User: A methionine on a loop of my target, a beta/gamma crystallin 'Greek key' domain-containing protein from Clupeocephala, touches both chains of an antibody Fv. What would improve this antibody?

Target: MNTKMGRIIFYEDNNFQGCSYETSSDCAELTSYLSHCNSCRVESGCFMVYECPNYMGHQTLARRGEYPDNQHLMGMSMSDCIRSCRMIPTHKGQFRDEDV

Starting Fv: VH: EVQLQQSGPELVQPGASVKISCKTSGYTFTLSFMHWVKQSHGKSLEWIGGINAFFGDASYKQSFKDKATLTVDKSSSTAYMELNSLTSEDSAVYYCATSLFDYWGQGTLVTVSA VL: DILLTQSPAILSVSPGERVSFSCRASQSVRDILHWFQQRINGSPRLLIEYISKLKSGIPSRFSGSGSGTDFTLTINSVESEDIADYYCQQMDGPPVTFGSGTKLEIK

In silico complex, binder last:
């Protein structure tokens, strides 16, 4: 087995404040765990994040890193737009450039 | 600017299949999702399903699960929908649309002759 | 499936009048409700996303409101170019569904 699990932490408020929810798998409905989501950290792997539940709406690739607000992640200011995510399967936790 | 160009109108016999294309430009197709929508004459819009161009998987409204097959060709930035076993009830305009439904193709008229 | 019922099926108003389009959902769709315009022989055009967020390039005479299961699209002063069919749509739960539509006619 050569696939590393991704790890992402979602936070209610900007700058990693408020309640948080951590996952290493797909989540169809982040509002089951957080009332809103305004920042996140991708600790390992990569995730696709979505404006709507059930992997709908605008999707944005989240590479390893820190995203203190929606502008850093989605390229526009939005108050509570992340509602679902999908883990991107990667070889040994690495995202391949050819996948883009 | 974002553009979705669909293939032209189809006149087909009952029982045949048709494959509609939706060629895209002006955005990153491989990081996108494509919806397909049916509109019968004089009726509302009906979601058929959609396909994630990054992951390659498709989802379907239950009533279209055995009717439609969605695929993508990443190298040409083109999405496809194949409709099989056509009947007169499949006569409609079919649209492709981007993940937020903010850009739509021009529509493809499919007419299934009696 | 989440049913979206629009009423009335046809609205007939004079130029310059205010008009409101009703959309009722069979269950809560939270704020994930959008409005579309479709002119004759045209593709649908997104007007409003997330109940009330007006898309870039859409005239300010359009507005949206509502919550839960009851939603309204309003045109504050109708113009002749607004002759079209109007649809609401939800993306809160699969499958994506559209409303039955309301046709706007100008007297």
């Amino acid at each position: 087995m050569n696939t590393k699990m991704g790890r992402i932490i979602f936070y209610e408020d900007n700058n990693f404040q408020g309640c948080s929810y951590e996952t290493s798998s797909d989540c169809a409905e982040l509002t089951s765990y957080l009332s809103h989501c305004n920042s996140c950290r991708v600790e390992s792997g990569c995730f696709m994040v979505y404006e709507c539940p059930n992997y709908m709406g605008h999707q944005t690739l989240a590479r390893r890193g820190e995203y203190p607000d929606n502008q850093h992640l989605m390229g526009m200011s939005m108050s509570d737009c992340i509602r679902s995510c999908r883990m991107i399967p990667t070889h040994k936790g690495q995202f391949r450039d050819e996948d883009v | 600017e974002v553009q979705l160009q669909q293939s032209g109108p189809e006149l087909v016999q009952p029982g045949a299949s048709v494959k509609i294309s939706c060629k895209t430009s002006g955005y990153t197709f491989t990081l996108s999702f494509m919806h397909w929508v049916k509109q019968s004459h004089g009726k509302s819009l009906e979601w058929i399903g959609g396909i994630n161009a990054f992951f390659g998987d498709a989802s379907y409204k239950q009533s279209f699960k055995d009717k439609a097959t969605l695929t993508v060709d990443k190298s040409s930035s083109t999405a496809y929908m194949e409709l099989n076993s056509l009947t007169s009830e499949d006569s409609a305009v079919y649209y492709c649309a981007t993940s937020l439904f903010d850009y739509w193709g021009q529509g493809t008229l499919v007419t299934v002759s009696a | 499936d989440i049913l979206l019922t629009q009423s009335p099926a046809i609205l007939s108003v004079s130029p310059g009048e205010r008009v409101s389009f009703s959309c009722r959902a069979s269950q809560s769709v939270r704020d994930i409700l959008h409005w579309f315009q479709q002119r004759i022989n045209g593709s649908p055009r997104l007007l409003i996303e997330y109940i009330s967020k007006l898309k870039s390039g859409i005239p300010s005479r359009f507005s949206g409101s509502g919550s839960g299961t009851d939603f309204t699209l309003t045109i504050n002063s109708v113009e002749s170019e607004d002759i079209a069919d109007y649809y609401c749509q939800q993306m809160d739960g699969p499958p994506v569904t559209f409303g039955s539509g309301t046709k706007l006619e100008i007297k």

Expert: That is target Met56, which meets heavy-chain Trp47 and light-chain Met91 and Val96, numbering sequentially along each chain. All structures and binding outcomes here are computed rather than measured.

User: What about heavy-chain N52S/F54Y/F55Y with light-chain D92P?

Expert: In CDR-H2, Asn52 hydrogen-bonds to target Tyr50 and Gln59, and both phenylalanines rest against target Met48 and Ile88. Light-chain Asp92 grazes target Pro53 and Asn54. The mutant ranks far below the start, with no reliable pose. Added hydroxyls may suit that greasy patch poorly, but no edit is isolated.

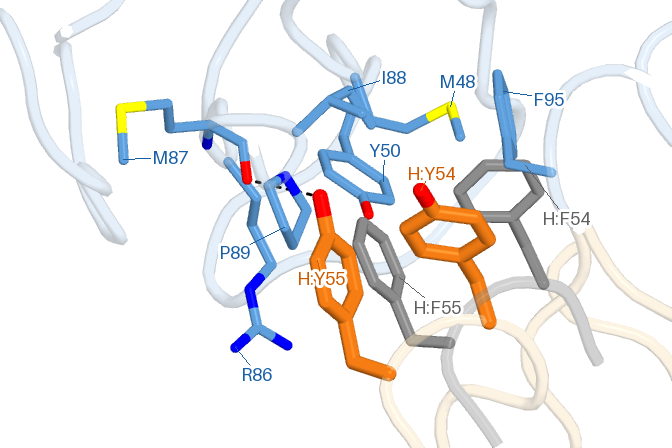
Heavy-chain F54Y/F55Y near target Met48, Ile88 and Phe95, with old side chains gray, new ones orange and target residues blue. Throughout, dashed lines are the polar contacts of just the one model drawn; the text counts only contacts that most of the models share.

User: And heavy-chain N52D alone?

Expert: This turns the amide that bonds to target Tyr50 and Gln59 into an acid. Predicted binding is much weaker, and the pose is too uncertain to show why.

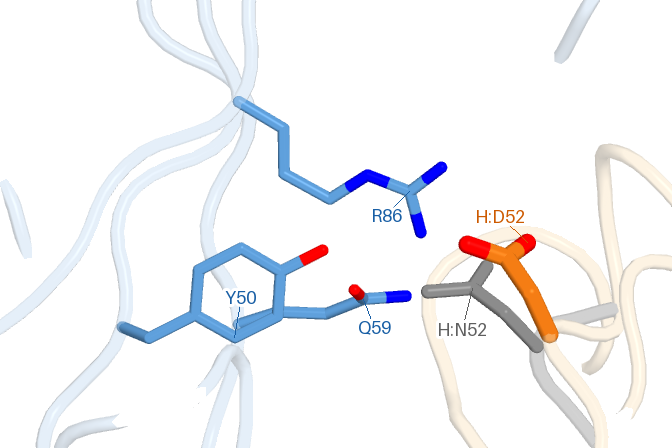
Heavy-chain N52D laid onto the earlier pose, beside target Tyr50, Gln59 and Arg86.

User: How does heavy-chain L31I/F55Y/D57E/L100V fare?

Expert: Leu31 makes a backbone hydrogen bond to target Gln59, Phe55 and Asp57 both engage target Arg86, and Leu100 lies against target Glu51, Gly57 and His58. The mutant ranks far lower and lacks a dependable pose. Conservative edits may still add up to a poor fit.

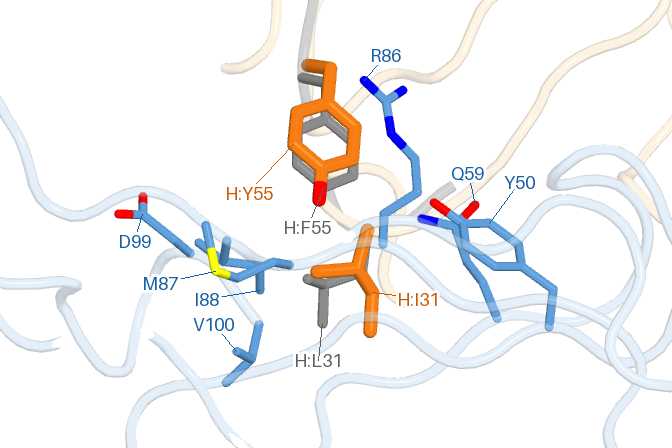
Heavy-chain L31I/F55Y with target Gln59, Arg86, Ile88 and Val100.

User: What about heavy-chain N52D/F101M?

Expert: Asn52 bonds to target Tyr50 and Gln59, while Phe101 in CDR-H3 has no lasting target contact. The pair ranks higher and becomes the running best. Asp52 keeps the Tyr50 bond and forms a salt bridge with target Arg86, while heavy-chain Leu31 trades its Gln59 bond for contact with target Met48. Since N52D alone ranks far lower, Met101 matters here. It makes no steady target contact either, so it may act through loop packing.

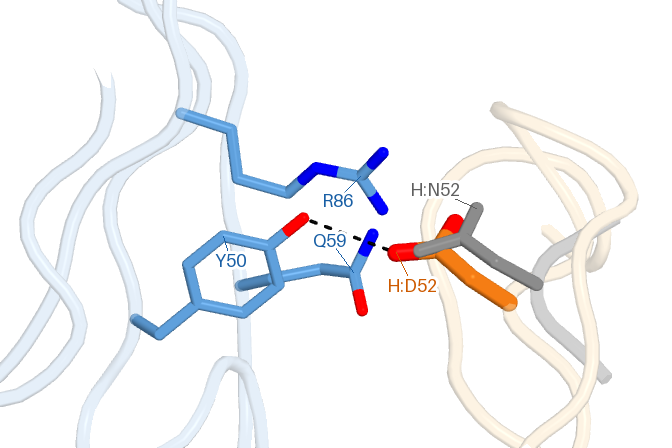
Heavy-chain N52D among target Tyr50, Gln59 and Arg86.

User: Heavy-chain F55D with light-chain Y50N?

Expert: Phe55 covers target Met48, Arg86 and Ile88, and Tyr50 in CDR-L2 hydrogen-bonds to target Glu51. The pair is predicted to be strongly deleterious. No clear pose emerges, but small polar residues probably cannot replace the surface of two rings.

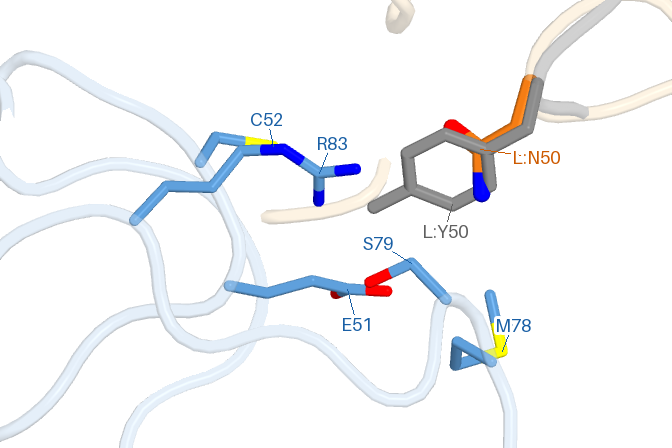
Light-chain Y50N laid onto the earlier pose, near target Glu51, Met78 and Ser79.

User: What does heavy-chain F33I/D52T/S59L/L100R do?

Expert: Phe33 contacts target Met56, which Ser59 only brushes. Asp52 engages target Tyr50 and Arg86, and Leu100 meets target Glu51 and His58. This ranks far below the running best, without a trustworthy pose. Removing the salt-bridging acid is one possible cause.

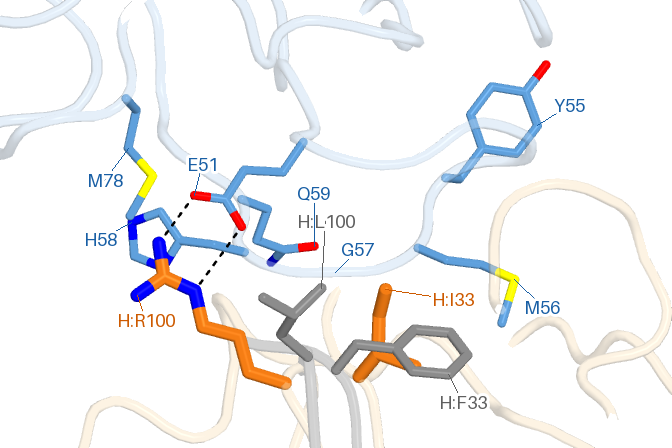
Heavy-chain F33I/L100R around target Glu51, Met56 and His58.

User: And light-chain Y50Q?

Expert: Besides bonding to target Glu51, this tyrosine lies against target Met78 and Ser79. The mutant is predicted to bind more weakly. Glutamine only skims Glu51 and Ser79, suggesting that a flexible amide cannot match a rigid ring that both fills space and positions a hydroxyl.

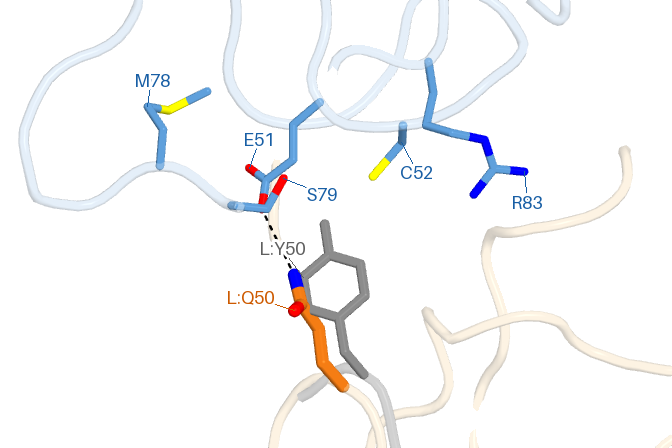
Light-chain Y50Q beside target Glu51, Met78 and Ser79.

User: Heavy-chain L31K with light-chain K53Y?

Expert: Leu31 in CDR-H1 touches target Met48, and Lys53 grazes target Met78. The mutant ranks much lower. Its pose is unresolved, though a charge beside hydrophobic Met48 could be costly.

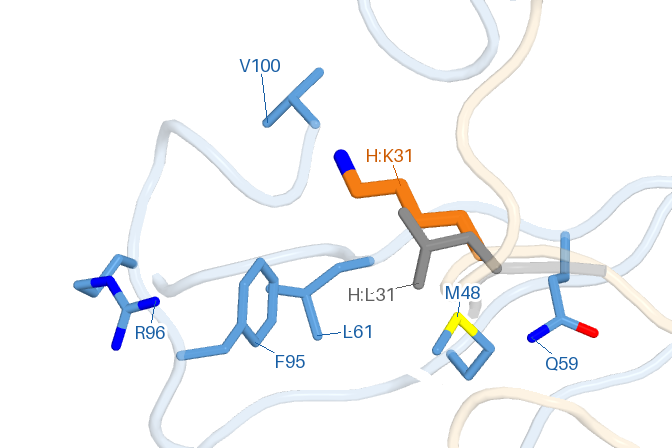
Heavy-chain L31K near target Met48, Leu61 and Phe95.

User: What happens with heavy-chain F55M?

Expert: The ring spans target Met48, Arg86 and Ile88, and replacing it is predicted to be deleterious. Methionine keeps Arg86 and reaches target Pro89 but leaves Met48 and Ile88, and heavy-chain Leu31 also loses Met48. This patch seems to need a particular shape as well as hydrophobicity.

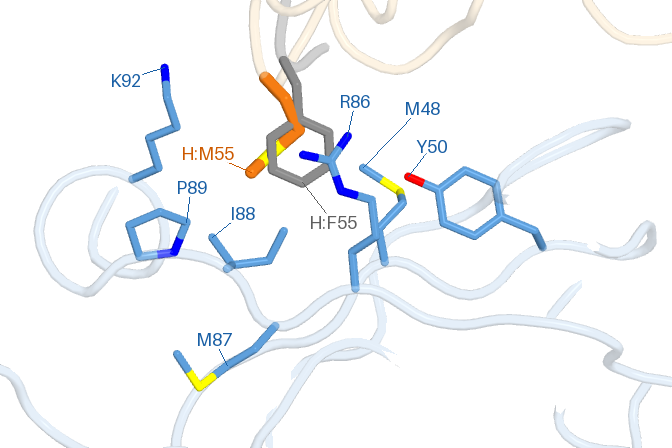
Heavy-chain F55M with target Met48, Arg86, Ile88 and Pro89.

User: And heavy-chain F55G/L100M?

Expert: Phe55 covers that same patch, and Leu100 contacts target Glu51 and His58. The mutant ranks lower. The pose shifts: Gly55 hardly reaches target Arg86, Met100 meets target Gly57 and His58, and heavy-chain Asp52 loses its bond to target Tyr50. The missing ring may loosen CDR-H2, although either edit could contribute.

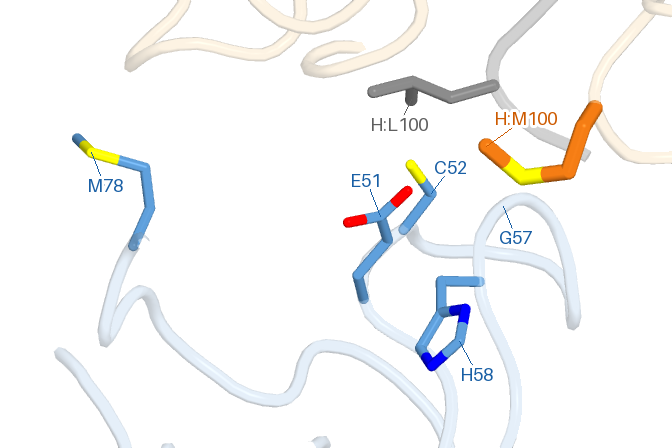
Heavy-chain L100M beside target Glu51, Gly57 and His58.

User: How about heavy-chain S59D with light-chain E49W?

Expert: Ser59 brushes target Met56, and framework Glu49 rests on target Met78. Binding is predicted to be far weaker. With no credible pose, contacts cannot explain the drop.

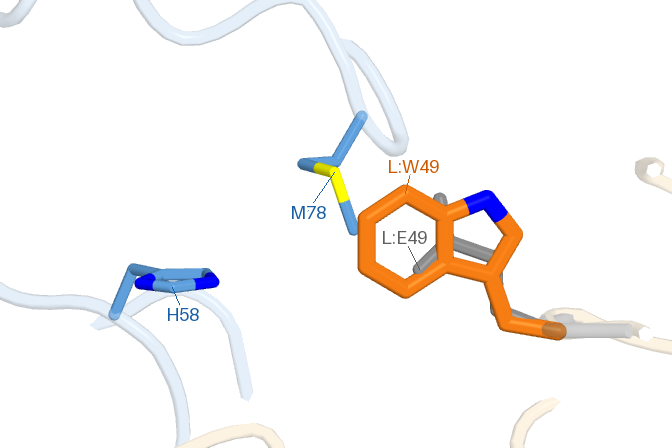
Light-chain E49W laid onto the earlier pose, by target His58 and Met78.

User: Light-chain P94L?

Expert: Pro94 in CDR-L3 touches target Asn54. The edit is predicted to be beneficial and joins the running best. Leucine keeps Asn54 and also reaches target Met56, probably enclosing that nonpolar side chain more fully. Meanwhile, light-chain Asp92 comes close to the like charge of target Glu29.

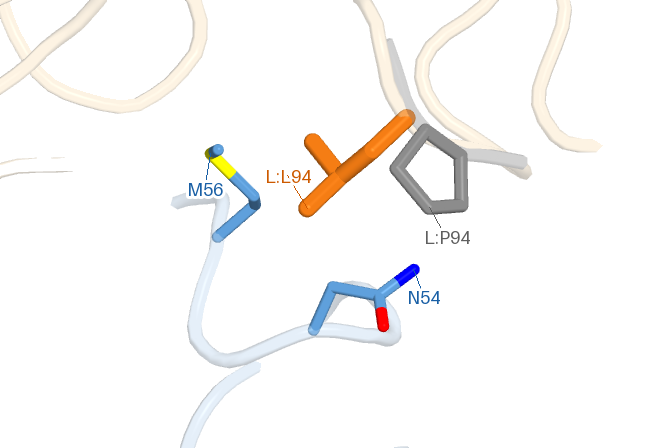
Light-chain P94L with target Asn54 and Met56.

User: What about heavy-chain L31R/F54I?

Expert: Leu31 contacts target Met48 and Val100, while Phe54 sits against target Met48, Ile88 and Phe95. The pair ranks far lower, and its placement is uncertain. Adding charge and removing a ring plausibly disrupts this hydrophobic cluster.

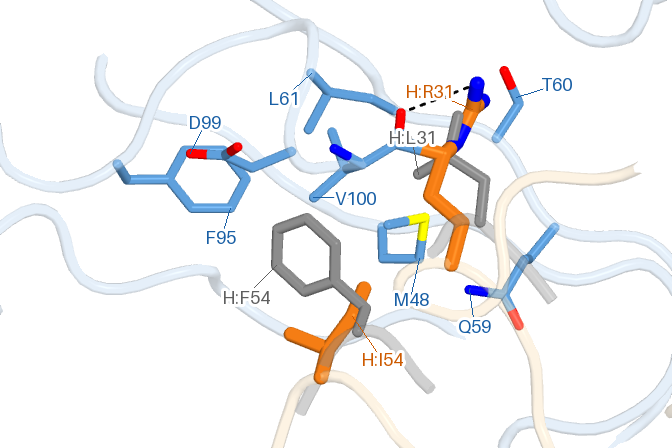
Heavy-chain L31R/F54I near target Met48, Phe95 and Val100.

User: Heavy-chain F55W/L100K with light-chain E49L/Y50R?

Expert: Phe55 covers the target's Met48 patch, Leu100 and light-chain Tyr50 share target Glu51, and Glu49 now has no stable contact. The mutant is predicted to bind much more weakly. Arg50 forms a salt bridge with Glu51, but Trp55 loses Met48 and Lys100 retains only target His58. One new charge pair apparently cannot repay the lost packing.

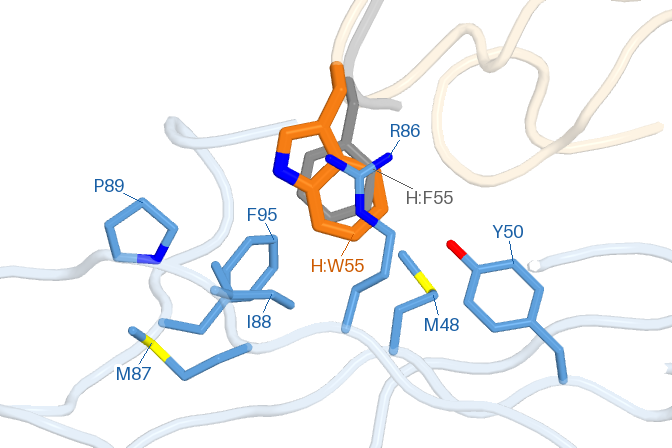
Heavy-chain F55W among target Met48, Arg86 and Ile88.

User: And light-chain L94S?

Expert: Leu94 contacts target Asn54 and Met56. Serine ranks lower. It only grazes Asn54 and loses Met56, and the salt bridge from light-chain Arg30 to target Glu29 also disappears. That supports the idea that nonpolar reach matters at this position.

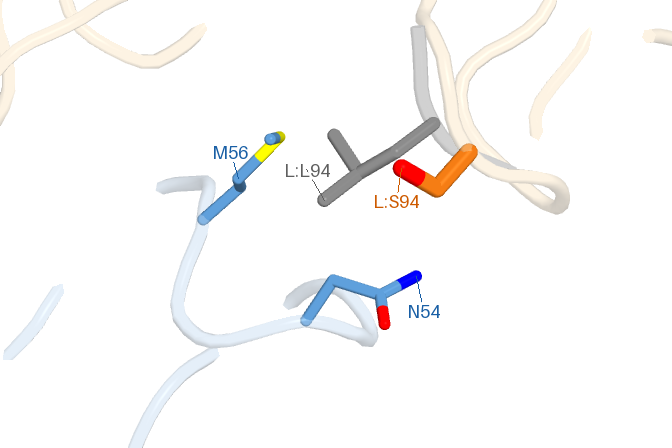
Light-chain L94S beside target Asn54 and Met56.

User: Heavy-chain S32T/F55N/L100G with light-chain L94M?

Expert: Ser32 skims target Gln59, while Phe55, Leu100 and Leu94 meet target Met48, His58 and Met56, respectively. The combination is predicted to be highly deleterious. Thr32 settles against Gln59 and Met94 keeps leucine's partners, but Asn55 and Gly100 scarcely reach the target. Losing those hydrophobic contacts likely outweighs any gain.

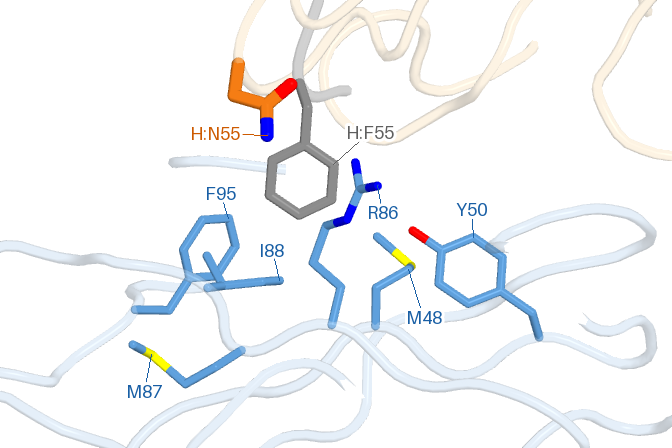
Heavy-chain F55N near target Met48, Arg86 and Ile88.

User: What of heavy-chain G56E/S99N with light-chain I32L/D92N?

Expert: Gly56 has no persistent contact, Ser99 touches target His58, Ile32 meets target Pro53 and Arg83, and Asp92 lies near target Glu29. The mutant is predicted to bind more tightly and becomes the running best. Asn99 and Leu32 keep the same partners, Glu56 gains none, and heavy-chain Phe54 adds target Lys92. Neutral light-chain Asn92 plausibly relieves repulsion from Glu29, though no single edit can be credited.

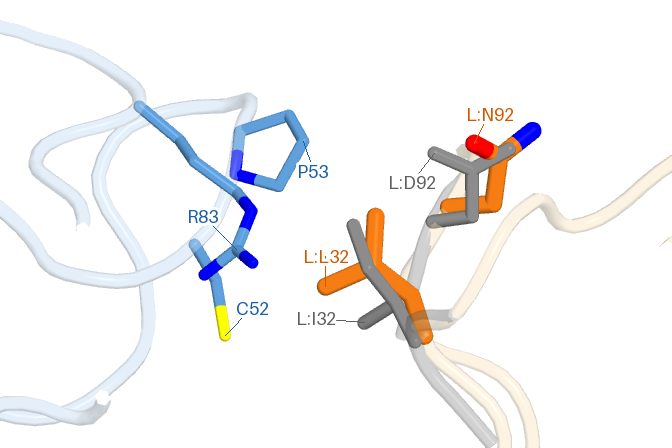
Light-chain I32L/D92N with target Cys52, Pro53 and Arg83.

User: How does heavy-chain S32Y/F33T fare?

Expert: Both residues lightly touch target Gln59, and Phe33 also brushes target Tyr55 and Met56. The pair ranks far lower. Thr33 gains a hydrogen bond to Gln59 and Tyr32 stays marginal, so the contacts do not account for the result.

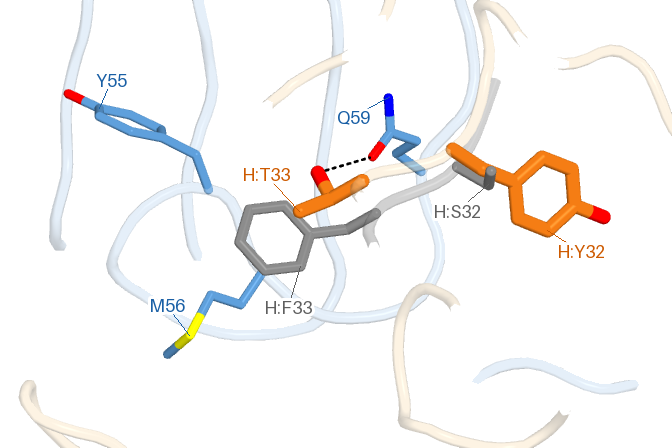
Heavy-chain S32Y/F33T beside target Tyr55, Met56 and Gln59.

User: Which design is best overall?

Expert: The one carrying heavy-chain N52D/G56E/S99N/F101M and light-chain I32L/D92N/P94L. It ranks far higher than the start, with a confidently modelled interface.

Final Fv: VH: EVQLQQSGPELVQPGASVKISCKTSGYTFTLSFMHWVKQSHGKSLEWIGGIDAFFEDASYKQSFKDKATLTVDKSSSTAYMELNSLTSEDSAVYYCATNLMDYWGQGTLVTVSA VL: DILLTQSPAILSVSPGERVSFSCRASQSVRDLLHWFQQRINGSPRLLIEYISKLKSGIPSRFSGSGSGTDFTLTINSVESEDIADYYCQQMNGLPVTFGSGTKLEIK

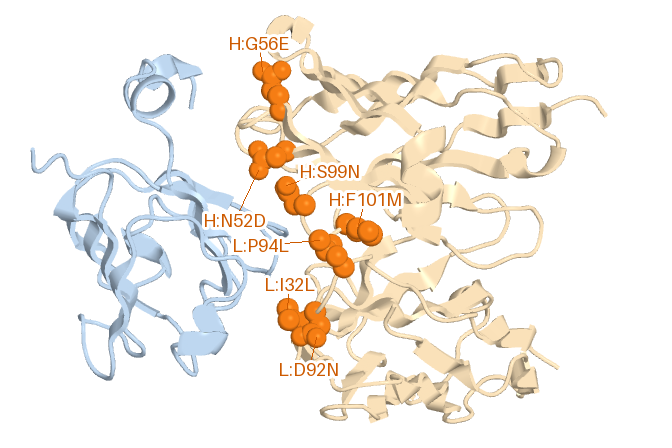
The final complex, with the target pale blue, the binder pale orange and side chains that differ from the start as orange spheres.

User: So what does this target want from a binder?

Expert: The predictions favor nonpolar cover on two patches. Heavy-chain Leu31, Phe54 and Phe55 gather around target Met48, and every mutant replacing Phe55 ranks lower, though only methionine is tested alone. Light-chain Met91, Leu94 and Val96 surround target Met56, with leucine preferred to proline or serine at position 94.

Polar partners complete the modelled interface. Heavy-chain Asp57 and light-chain Arg30 and Asp31 form salt bridges with target Arg86, Glu29 and Arg83, respectively. Light-chain Tyr50 hydrogen-bonds to target Glu51, heavy-chain Asp102 to target His58, and heavy-chain Asp52, favored only alongside Met101, to target Tyr50.

The predictions argue against shrinking the contacting rings or trading packing for a new polar bond. More tentatively, they disfavor charges against target Met48 and an acid beside target Glu29.